Scientist: The target is an HNH nuclease domain-containing protein from Myroides, and the binder is an antibody Fv. Residues are numbered straight along each chain.
Target: MKYAKPKGIKPISDKRKTEIQQYTILRKEFLSDPKNQICPITKQPTTDVHHKKGRVGSLFLDTRYWLAVSREGHRIIEENPEWAKENGYSLNRLN
Starting VH and VL: VH: EVQLQQSGTVLARPGASVKMSCKASGYTFTKYYMHWVKQRPGQGLEWIGTILPRFNVTSYNQKFKGKAKLTAVTSASTAYMEVSSLTNEDSAVYYCTRDDVLSRDGLDYWGQGTSVTVSS VL: DVLMTQTPLSLPVSLGDQASISCRSSQSLLNSDDINLLEWYLQKPGQSPKLLIYKASERASGVPDRFSGSGSGTDFTLKISRVEAEDLGVYYCFQFRSSQTFGGGTKLEIK

In silico complex, binder last:
Amino acid sequence: MKYAKPKGIKPISDKRKTEIQQYTILRKEFLSDPKNQICPITKQPTTDVHHKKGRVGSLFLDTRYWLAVSREGHRIIEENPEWAKENGYSLNRLN
Amino acid sequence: EVQLQQSGTVLARPGASVKMSCKASGYTFTKYYMHWVKQRPGQGLEWIGTILPRFNVTSYNQKFKGKAKLTAVTSASTAYMEVSSLTNEDSAVYYCTRDDVLSRDGLDYWGQGTSVTVSS
Amino acid sequence: DVLMTQTPLSLPVSLGDQASISCRSSQSLLNSDDINLLEWYLQKPGQSPKLLIYKASERASGVPDRFSGSGSGTDFTLKISRVEAEDLGVYYCFQFRSSQTFGGGTKLEIK
């Protein structure tokens, strides 16, 4: 959760702070991995992480469902959800 | 039947530009990347770049950024490559070849090549 | 950038011999699904390249079973169990894990 510091904003919970710290570490490791340097969609250099099953609950930190993408590739996935599912770049969250 | 038909031989002067074409048939053009590959006489293959026509998104070998420009016209199932500021080092055969977005089973069909000769 | 090194540069053979061509990459070619993003191509004189092997070891459609690919990670081999005249030409390995790069080629020719 990102927030500005206007008068009256709520602090981030301890659980959320822990998740953000874990995410930051995992993201850095993921993006530094030689296997994750090229977006499979655009063939451009990777800059972003896409969560193939979404970010709810334990899926947020589950790197098995992370996809390395370029900024343009991430935008394509977000703007074309049915195409993304057809090509395996997005998955249904539940079984 | 899958075919990639490339445009004909080009004789060009240094400093000019050439735009060559690759017309696809026998498959759904927008479901495949189109790659371009350079081969100078007696030399090996060099990957130039790729376009995904569905989204008009491109990726280039750093060596060819600013030298080659990839475009596509989906209604004509045709990919194009323009090579600018021609020099003798641009004299080569240029191939187009397709790559499946989903299966990634290799560059399975290639055009016949377009020969470009740059001479003064 | 991933460097692709093919050896030998030239491979003279007699027809019926086994041929073995090496391709080495400067980085692992395994993707996140542990698939090797490596392919082999043959270019006969005056022709376009033709796909032989994808995913390091899978034969493309119509490729005879005398062609086999092996290896993983950084070291790959293409073998031809019994060379025929139609197998002569230049062989290229190709990686697409990090950008796309062809190897320098190996010319298979008659002694």
């Amino acid at each position: 959760m990102k927030y500005a510091k206007p008068k009256g904003i709520k602090p981030i919970s301890d659980k959320r702070k822990t998740e953000i710290q874990q995410y930051t570490i995992l993201r850095k490791e993921f993006l530094s991995d030689p296997k994750n340097q090229i977006c499979p969609i655009t063939k451009q250099p990777t800059t972003d992480v896409h969560h193939k099953k979404g970010r709810v609950g334990s899926l947020f930190l589950d790197t098995r469902y992370w996809l390395a993408v370029s900024r343009e590739g991430h935008r394509i996935i977000e703007e074309n959800p049915e195409w993304a599912k057809e090509n395996g770049y997005s998955l249904n969250r539940l079984n | 039947e899958v075919q990639l038909q490339q445009s004909g031989t080009v004789l060009a002067r240094p400093g000019a530009s050439v735009k060559m074409s690759c017309k696809a048939s026998g498959y759904t053009f927008t479901k495949y990347y189109m790659h371009w590959v350079k081969q100078r006489p007696g030399q090996g293959l060099e990957w130039i770049g790729t376009i995904l026509p569905r989204f008009n998104v491109t990726s280039y070998n750093q060596k060819f950024k600013g030298k080659a420009k990839l475009t596509a016209v989906t209604s004509a199932s045709t990919a194009y490559m323009e090579v600018s500021s021609l020099t003798n080092e641009d004299s080569a055969v240029y191939y187009c070849t397709r790559d499946d977005v989903l299966s990634r089973d290799g560059l399975d069909y290639w055009g016949q090549g377009t020969s470009v000769t740059v001479s003064s | 950038d991933v460097l692709m090194t093919q050896t030998p540069l030239s491979l003279p053979v007699s027809l019926g011999d086994q041929a073995s061509i090496s391709c080495r990459s400067s980085q692992s070619l395994l993707n996140s699904d542990d698939i090797n993003l490596l392919e082999w191509y043959l270019q006969k004189p005056g022709q376009s390249p033709k796909l032989l092997i994808y995913k390091a070891s899978e034969r493309a459609s119509g490729v005879p079973d005398r062609f086999s690919g092996s290896g993983s990670g950084t070291d790959f081999t293409l073998k031809i169990s019994r060379v025929e005249a139609e197998d002569l030409g230049v062989y290229y390995c190709f990686q697409f894990r990090s950008s796309q790069t062809f190897g320098g080629g190996t010319k298979l020719e008659i002694k």
No assay stands behind any of this: the structures and the effects on binding are all model predictions. What happens with VH F55G + VL N31Q + VL S32D?

Colleague: In the starting design, VH Phe55 in CDR-H2 packs against the target's Ile76, Asn80 and Trp83. VL Asn31 and Ser32, both in CDR-L1, only graze Lys35, and Ser32 also grazes Asn36. The triple change is predicted to bind much more weakly, so the start remains the best design so far. The model settles on no reliable pose, so the new contacts can't be read. Glycine has no side chain to fill Phe55's place, which may explain much of the loss, but the three substitutions weren't separated.

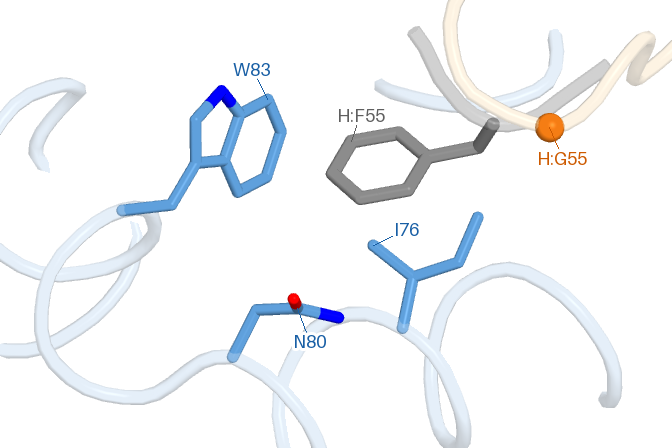
VH F55G laid onto the earlier design's pose, with the old side chain gray, the new one orange and the target's Ile76, Asn80 and Trp83 blue. Here and below, any dashes link polar atoms that lie close in one sampled model; the text follows the consensus of the predictions, so the two can differ.

Scientist: And VH V101D + VL R97Y?

Colleague: VH Val101, in CDR-H3, lightly touches the target's Trp83, Asn87 and Tyr89. VL Arg97, in CDR-L3, packs on Pro34 and hydrogen-bonds to its backbone. This pair is predicted to bind better, and both substitutions are carried forward. Asp101 has no lasting contact, while Tyr97 now packs on both Pro34 and Lys35 and hydrogen-bonds to the backbone of each. The aromatic ring probably suits that surface, though the pair doesn't show which change matters.

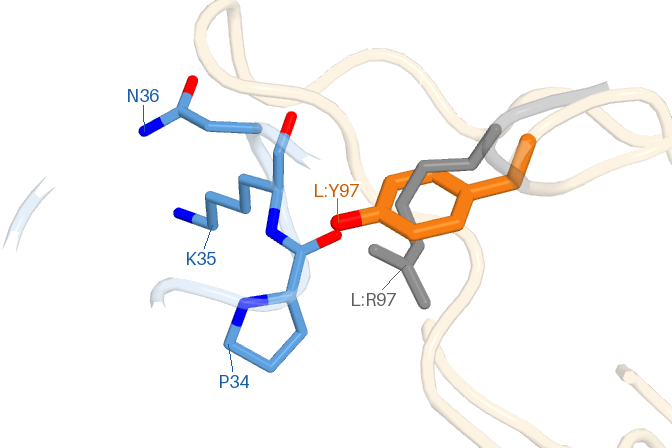
VL R97Y beside the target's Pro34, Lys35 and Asn36.

Scientist: Now VH T50S + VL S32D, on that new best.

Colleague: VH Thr50, in CDR-H2, packs on the target's Lys43, and VL Ser32 just reaches Lys35. The prediction is a large loss, and neither substitution is kept. No dependable pose comes out. Serine lacks threonine's methyl group, so it may cover Lys43 less well, but S32D could equally be involved.

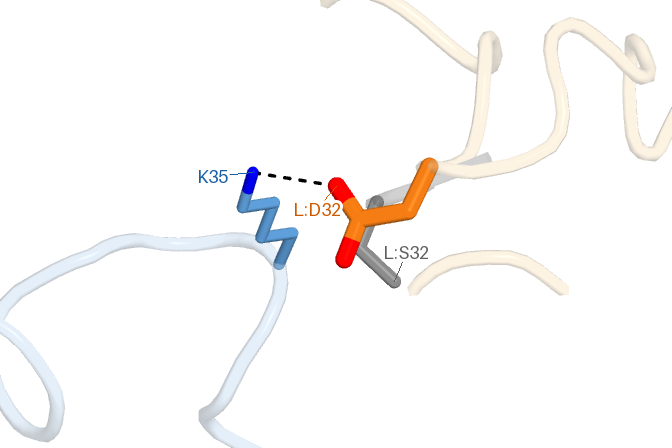
VL S32D near the target's Lys35.

Scientist: What about two neighbors in CDR-H2, VH T58Y + VH S59H?

Colleague: Thr58 uses its own backbone to hydrogen-bond to the target's Gln44. Ser59 uses its side chain to hydrogen-bond to the backbone of Lys43, and packs on that residue too. With both replaced, the design is predicted to bind far worse, and the best design so far stands. The model gives no trustworthy placement for either new residue. Both are much larger than what they replace, so crowding is a reasonable guess.

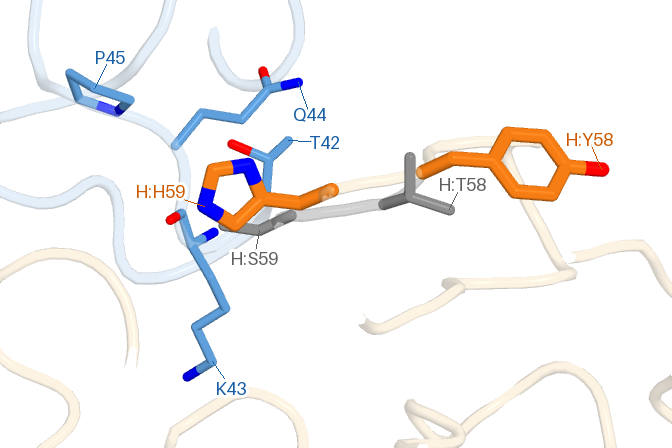
VH T58Y and VH S59H near the target's Thr42, Lys43, Gln44 and Pro45.

Scientist: Next, VH L102S + VL N31D.

Colleague: VH Leu102, in CDR-H3, packs on the target's Asn87 and Tyr89, while VL Asn31 makes only slight contact with Lys35. There is a predicted loss, plain but not drastic, and neither change is adopted. Ser102 holds no steady contact, and Asp31 touches Lys35 as slightly as asparagine did. The smaller, more polar serine may give up useful packing, though N31D isn't ruled out.

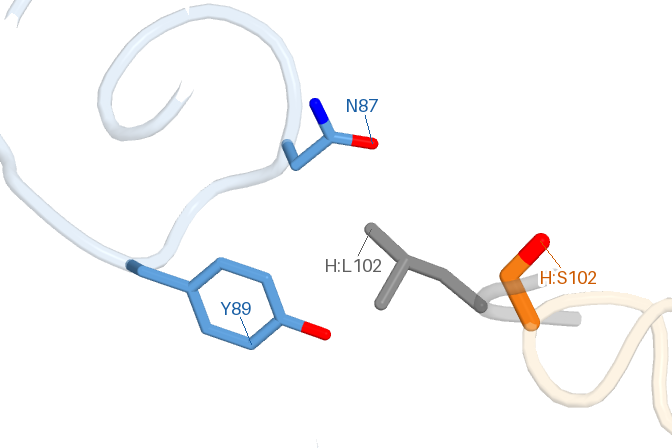
VH L102S near the target's Asn87 and Tyr89.

Scientist: Back to CDR-H2 for VH F55D + VH V57L.

Colleague: Phe55 still covers Ile76, Asn80 and Trp83 of the target, and Val57 packs on Thr42, Glu72 and Ile76. The double substitution is predicted to bind much worse, so it is dropped. Again the pose is too uncertain to read contacts from. A charged aspartate is a poor stand-in for a ring packed on Ile76 and Trp83, which may be the main problem, but V57L was never tried alone.

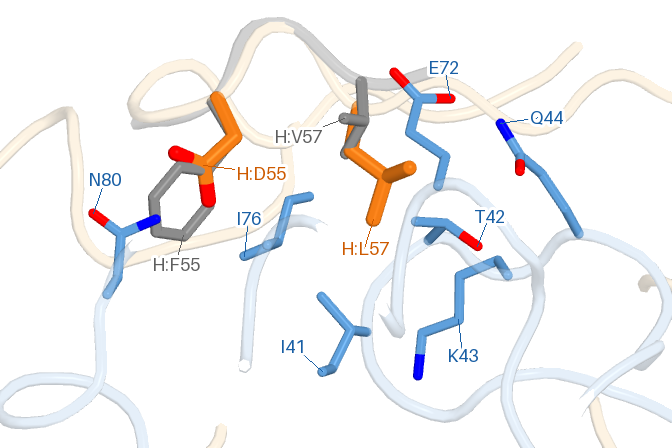
VH F55D and VH V57L laid onto the earlier design's pose, near target residues including Thr42, Glu72, Ile76 and Asn80.

Scientist: Then a single substitution, VH D101V.

Colleague: That restores the starting residue while keeping VL Tyr97. Asp101 has no steady partner on the target. Valine here is predicted to bind more weakly, so aspartate stays. Val101 does regain light contact with Trp83, Asn87 and Tyr89, so the contacts don't explain the loss.

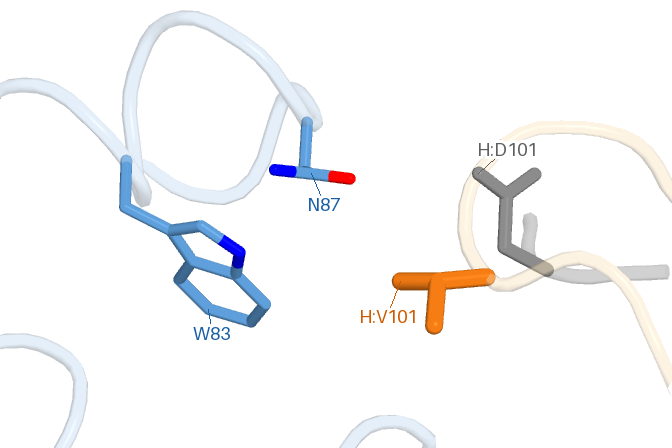
VH D101V near the target's Trp83 and Asn87.

Scientist: VH Y33N + VL Y97F?

Colleague: VH Tyr33, in CDR-H1, hydrogen-bonds to the backbone of the target's Pro40 and Ile41 and packs on Ile41 and Lys43. VL Tyr97 packs on Pro34 and Lys35, with hydrogen bonds to their backbones. A large predicted loss follows, and both tyrosines stay. No clear pose emerges. Asparagine is smaller and has no ring, so it may not replace Tyr33's packing; Y97F can't be judged from this pair.

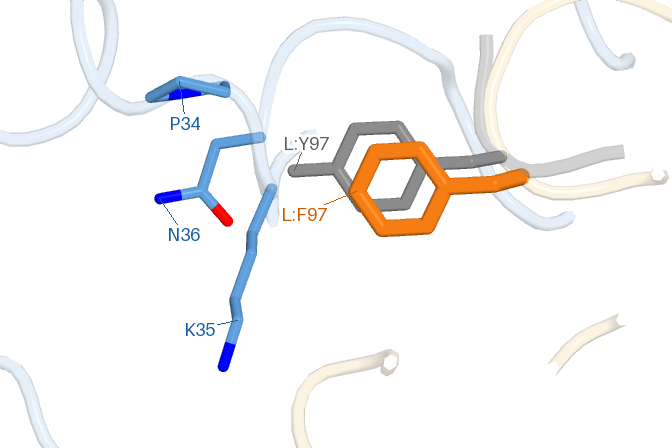
VL Y97F beside the target's Pro34, Lys35 and Asn36.

Scientist: And VH F55L + VH L102I + VL Y97F?

Colleague: The old residues are three packing positions: Phe55 on Ile76, Asn80 and Trp83; Leu102 on Asn87 and Tyr89; and Tyr97 on Pro34 and Lys35. Together the changes are predicted to bind far more weakly, so none is retained. The modelled pose is unreliable here too. Leucine is greasy but not aromatic, which may matter next to Trp83, though the blame can't be assigned among three.

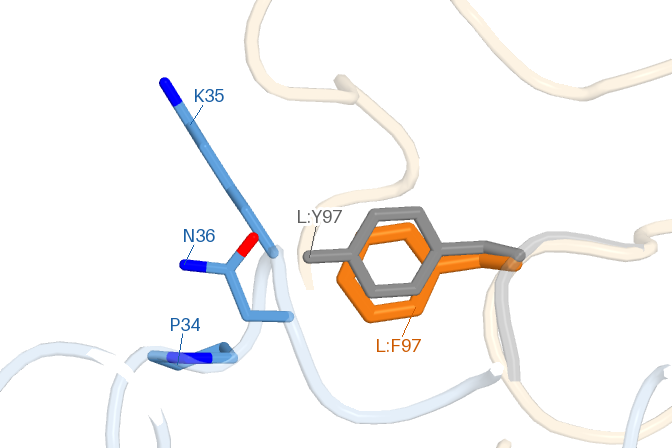
VL Y97F laid onto the earlier design's pose, beside the target's Pro34, Lys35 and Asn36.

Scientist: VH L102G + VL Y97R?

Colleague: This removes Leu102's packing on Asn87 and Tyr89 and returns VL 97 to its starting arginine. Predicted binding is essentially unchanged, so the best design so far keeps its place. Gly102 has no steady contact, and Arg97 keeps a hydrogen bond to the backbone of Pro34 but loses the packing. Either both changes are tolerated or one offsets the other.

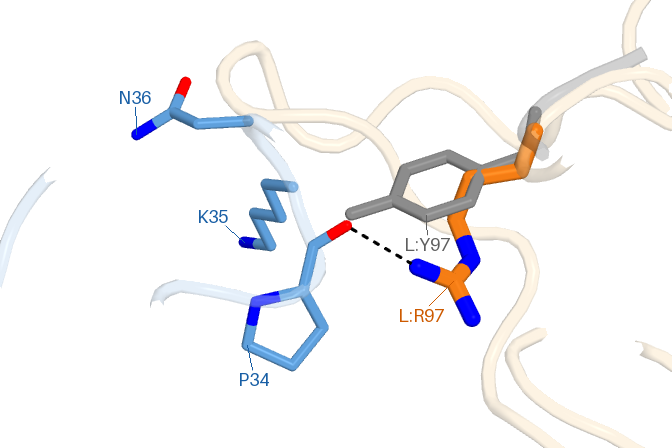
VL Y97R beside the target's Pro34, Lys35 and Asn36.

Scientist: What does VL S98G do by itself?

Colleague: Ser98, in CDR-L3, only skims the target's Ile38. The substitution is predicted to bind more tightly, and Gly98 is carried forward. Its contact with Ile38 is as slight as before, so the contacts don't account for the gain.

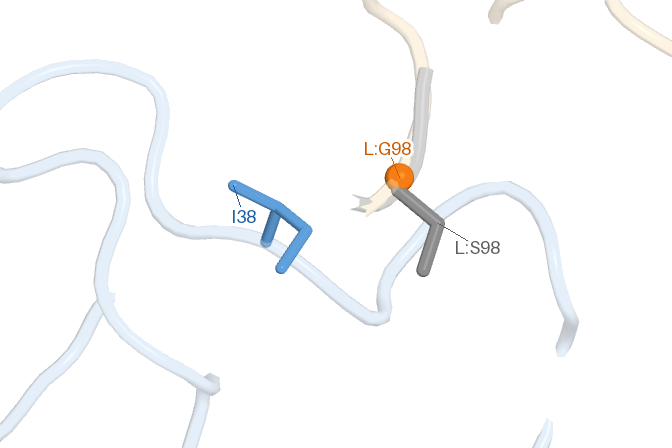
VL S98G near the target's Ile38.

Scientist: On top of that, VH P53V + VH D99E?

Colleague: Neither Pro53, in CDR-H2, nor Asp99, in CDR-H3, has a steady target contact. The pair brings another predicted gain, and both substitutions join the best design so far. Val53 still touches nothing steadily, but Glu99 forms a salt bridge with Lys43. VH His35 now packs on Lys43 and VH Leu52 on Ile41, while VL Tyr97 loses its hydrogen bond to Pro34. Glutamate's extra length probably lets its charge reach the lysine, though P53V may contribute.

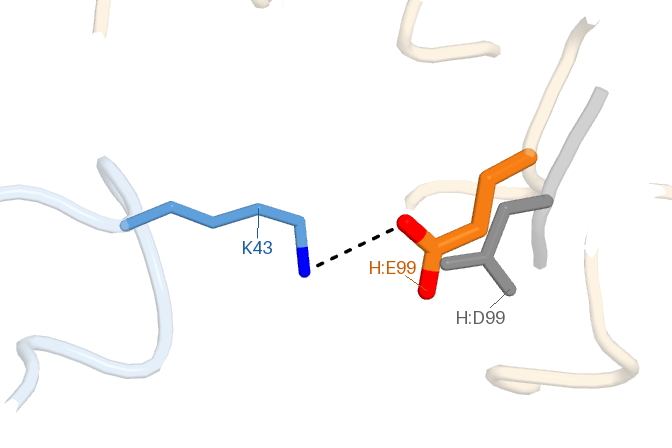
VH D99E near the target's Lys43.

Scientist: VH R54L + VH F55Y?

Colleague: Both old side chains, in CDR-H2, pack on the target's Trp83, and Phe55 also covers Ile76 and Asn80. The prediction is much weaker binding, so Arg54 and Phe55 remain. The model finds no firm pose. Tyrosine keeps the ring but adds a polar hydroxyl, and leucine removes a positive charge; either could hurt.

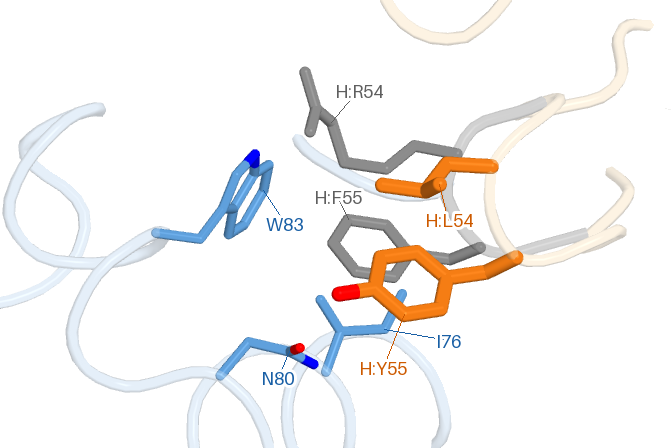
VH R54L and VH F55Y laid onto the earlier design's pose, near the target's Ile76, Asn80 and Trp83.

Scientist: VH R104N + VL E58S?

Colleague: VH Arg104, in CDR-H3, now makes only faint contact with the target's Pro40 and Tyr89, and VL Glu58, in CDR-L2, makes none that lasts. The design is predicted to bind about as well as before, so nothing is carried forward. Asn104 and Ser58 have no steady contacts, while VL Tyr97 picks up a hydrogen bond to the backbone of Asn36. Such lightly used positions plausibly have room to vary.

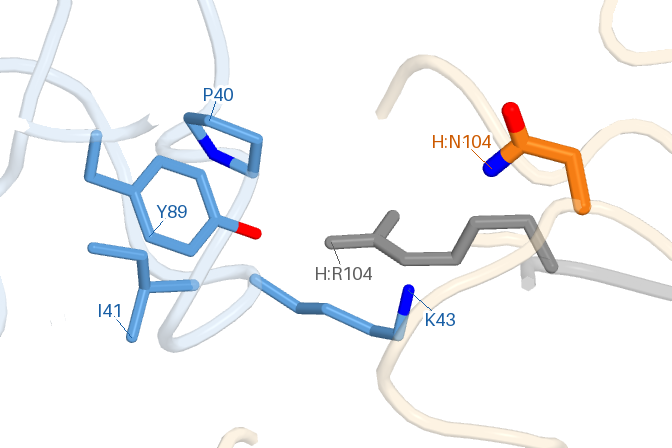
VH R104N near the target's Pro40, Ile41, Lys43 and Tyr89.

Scientist: VH R54K + VH N56G + VL S32G?

Colleague: Arg54 packs on Trp83; VH Asn56 and VL Ser32 have no steady contact with the target. Predicted binding barely moves, and the best design so far is kept. Lys54 still packs on Trp83, perhaps because it is also long and positively charged. Gly32 brushes Lys35, VL Asp34 forms a salt bridge with Lys35, and Tyr97 regains its hydrogen bond to Pro34's backbone, yet no overall gain is predicted.

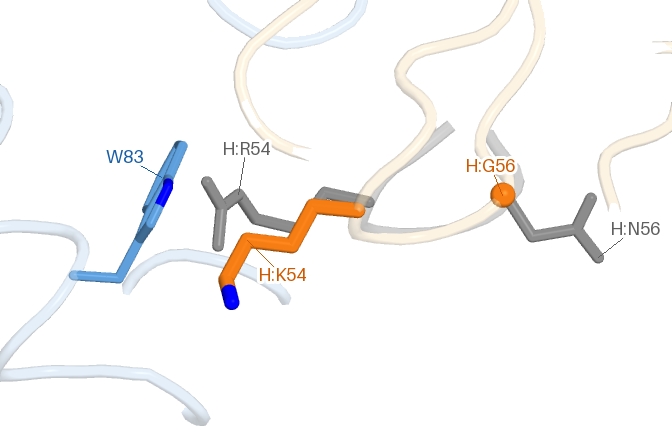
VH R54K and VH N56G near the target's Trp83.

Scientist: VH D101V + VH L102G + VL Y97F?

Colleague: All three positions have been varied before. Asp101 now lightly touches Tyr89, Leu102 packs on Asn87, and Tyr97 packs on Lys35 and hydrogen-bonds to its backbone. Combined, they are predicted to bind better, and all three are carried forward. Val101 packs on Trp83, Gly102 only grazes Asn87 and Tyr89, and Phe97 loses the hydrogen bond but packs on Pro34 and Lys35. More nonpolar contact may outweigh what was lost, but only the combination earns credit.

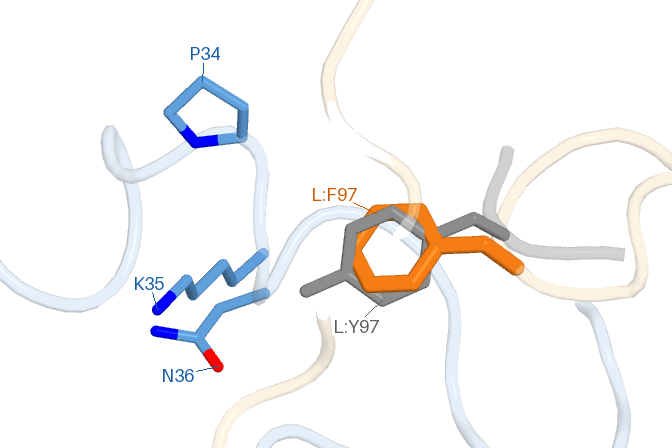
VL Y97F beside the target's Pro34, Lys35 and Asn36.

Scientist: And VH T50E + VH R54Y + VH S59G?

Colleague: Thr50 packs on Lys43, Arg54 packs on Trp83, and Ser59 both packs on Lys43 and hydrogen-bonds to its backbone. The trio is predicted to bind far worse, and the best design so far stays. Glu50 does form a salt bridge with Lys43, and Tyr54 still packs on Trp83. But Gly59 has no steady contact, and Tyr33 and His35 lose their packing around Lys43. One new charge pair apparently doesn't make up for that.

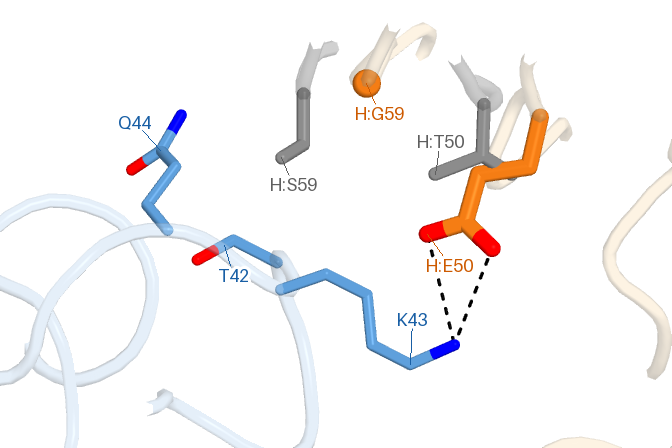
VH T50E and VH S59G near the target's Thr42, Lys43 and Gln44.

Scientist: So which design ends up on top?

Colleague: The one with VH D101V + VH L102G + VL Y97F. Relative to the start it carries VH P53V + D99E + L102G and VL R97F + S98G, with VH Val101 back to its original residue. It is predicted to bind far better than the start.
Final VH and VL: VH: EVQLQQSGTVLARPGASVKMSCKASGYTFTKYYMHWVKQRPGQGLEWIGTILVRFNVTSYNQKFKGKAKLTAVTSASTAYMEVSSLTNEDSAVYYCTREDVGSRDGLDYWGQGTSVTVSS VL: DVLMTQTPLSLPVSLGDQASISCRSSQSLLNSDDINLLEWYLQKPGQSPKLLIYKASERASGVPDRFSGSGSGTDFTLKISRVEAEDLGVYYCFQFFGSQTFGGGTKLEIK

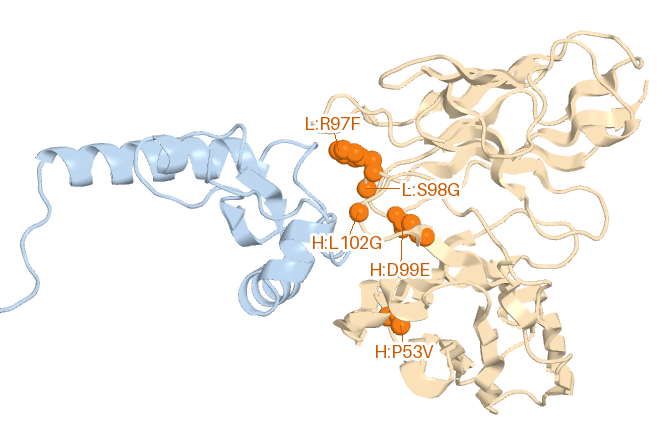
The whole final complex, with the target pale blue, the binder pale orange and the side chains that differ from the start shown as orange spheres.

Scientist: What does this target want from a binder?

Colleague: The predictions favor a CDR-H2 kept largely intact. Phenylalanine at VH 55 sits over Ile76, Asn80 and Trp83; glycine, aspartate, leucine and tyrosine all appear in designs with large predicted losses, though always alongside other changes. Beside it, a long, positively charged residue at VH 54 suits Trp83.

Around Lys43, they favor the small hydroxyl residues Thr50 and Ser59, together with Tyr33, which also holds the backbone of Pro40 and Ile41. An acid can help there, as Glu99 suggests, but T50E shows that a salt bridge alone isn't enough.

At VL 97, an aromatic residue packed on Pro34 and Lys35 appears in designs with predicted gains, yet arginine came out even in one pairing, so that preference is softer. VL Gly98 has the cleanest support, having been tested alone, though its benefit is unexplained. VH 101 depends on its surroundings: valine is predicted to hurt alone, then appears in a winning combination. VH 102 can be glycine.

What to avoid, on these predictions, is shrinking, charging or crowding the residues that pack on Trp83 and Lys43.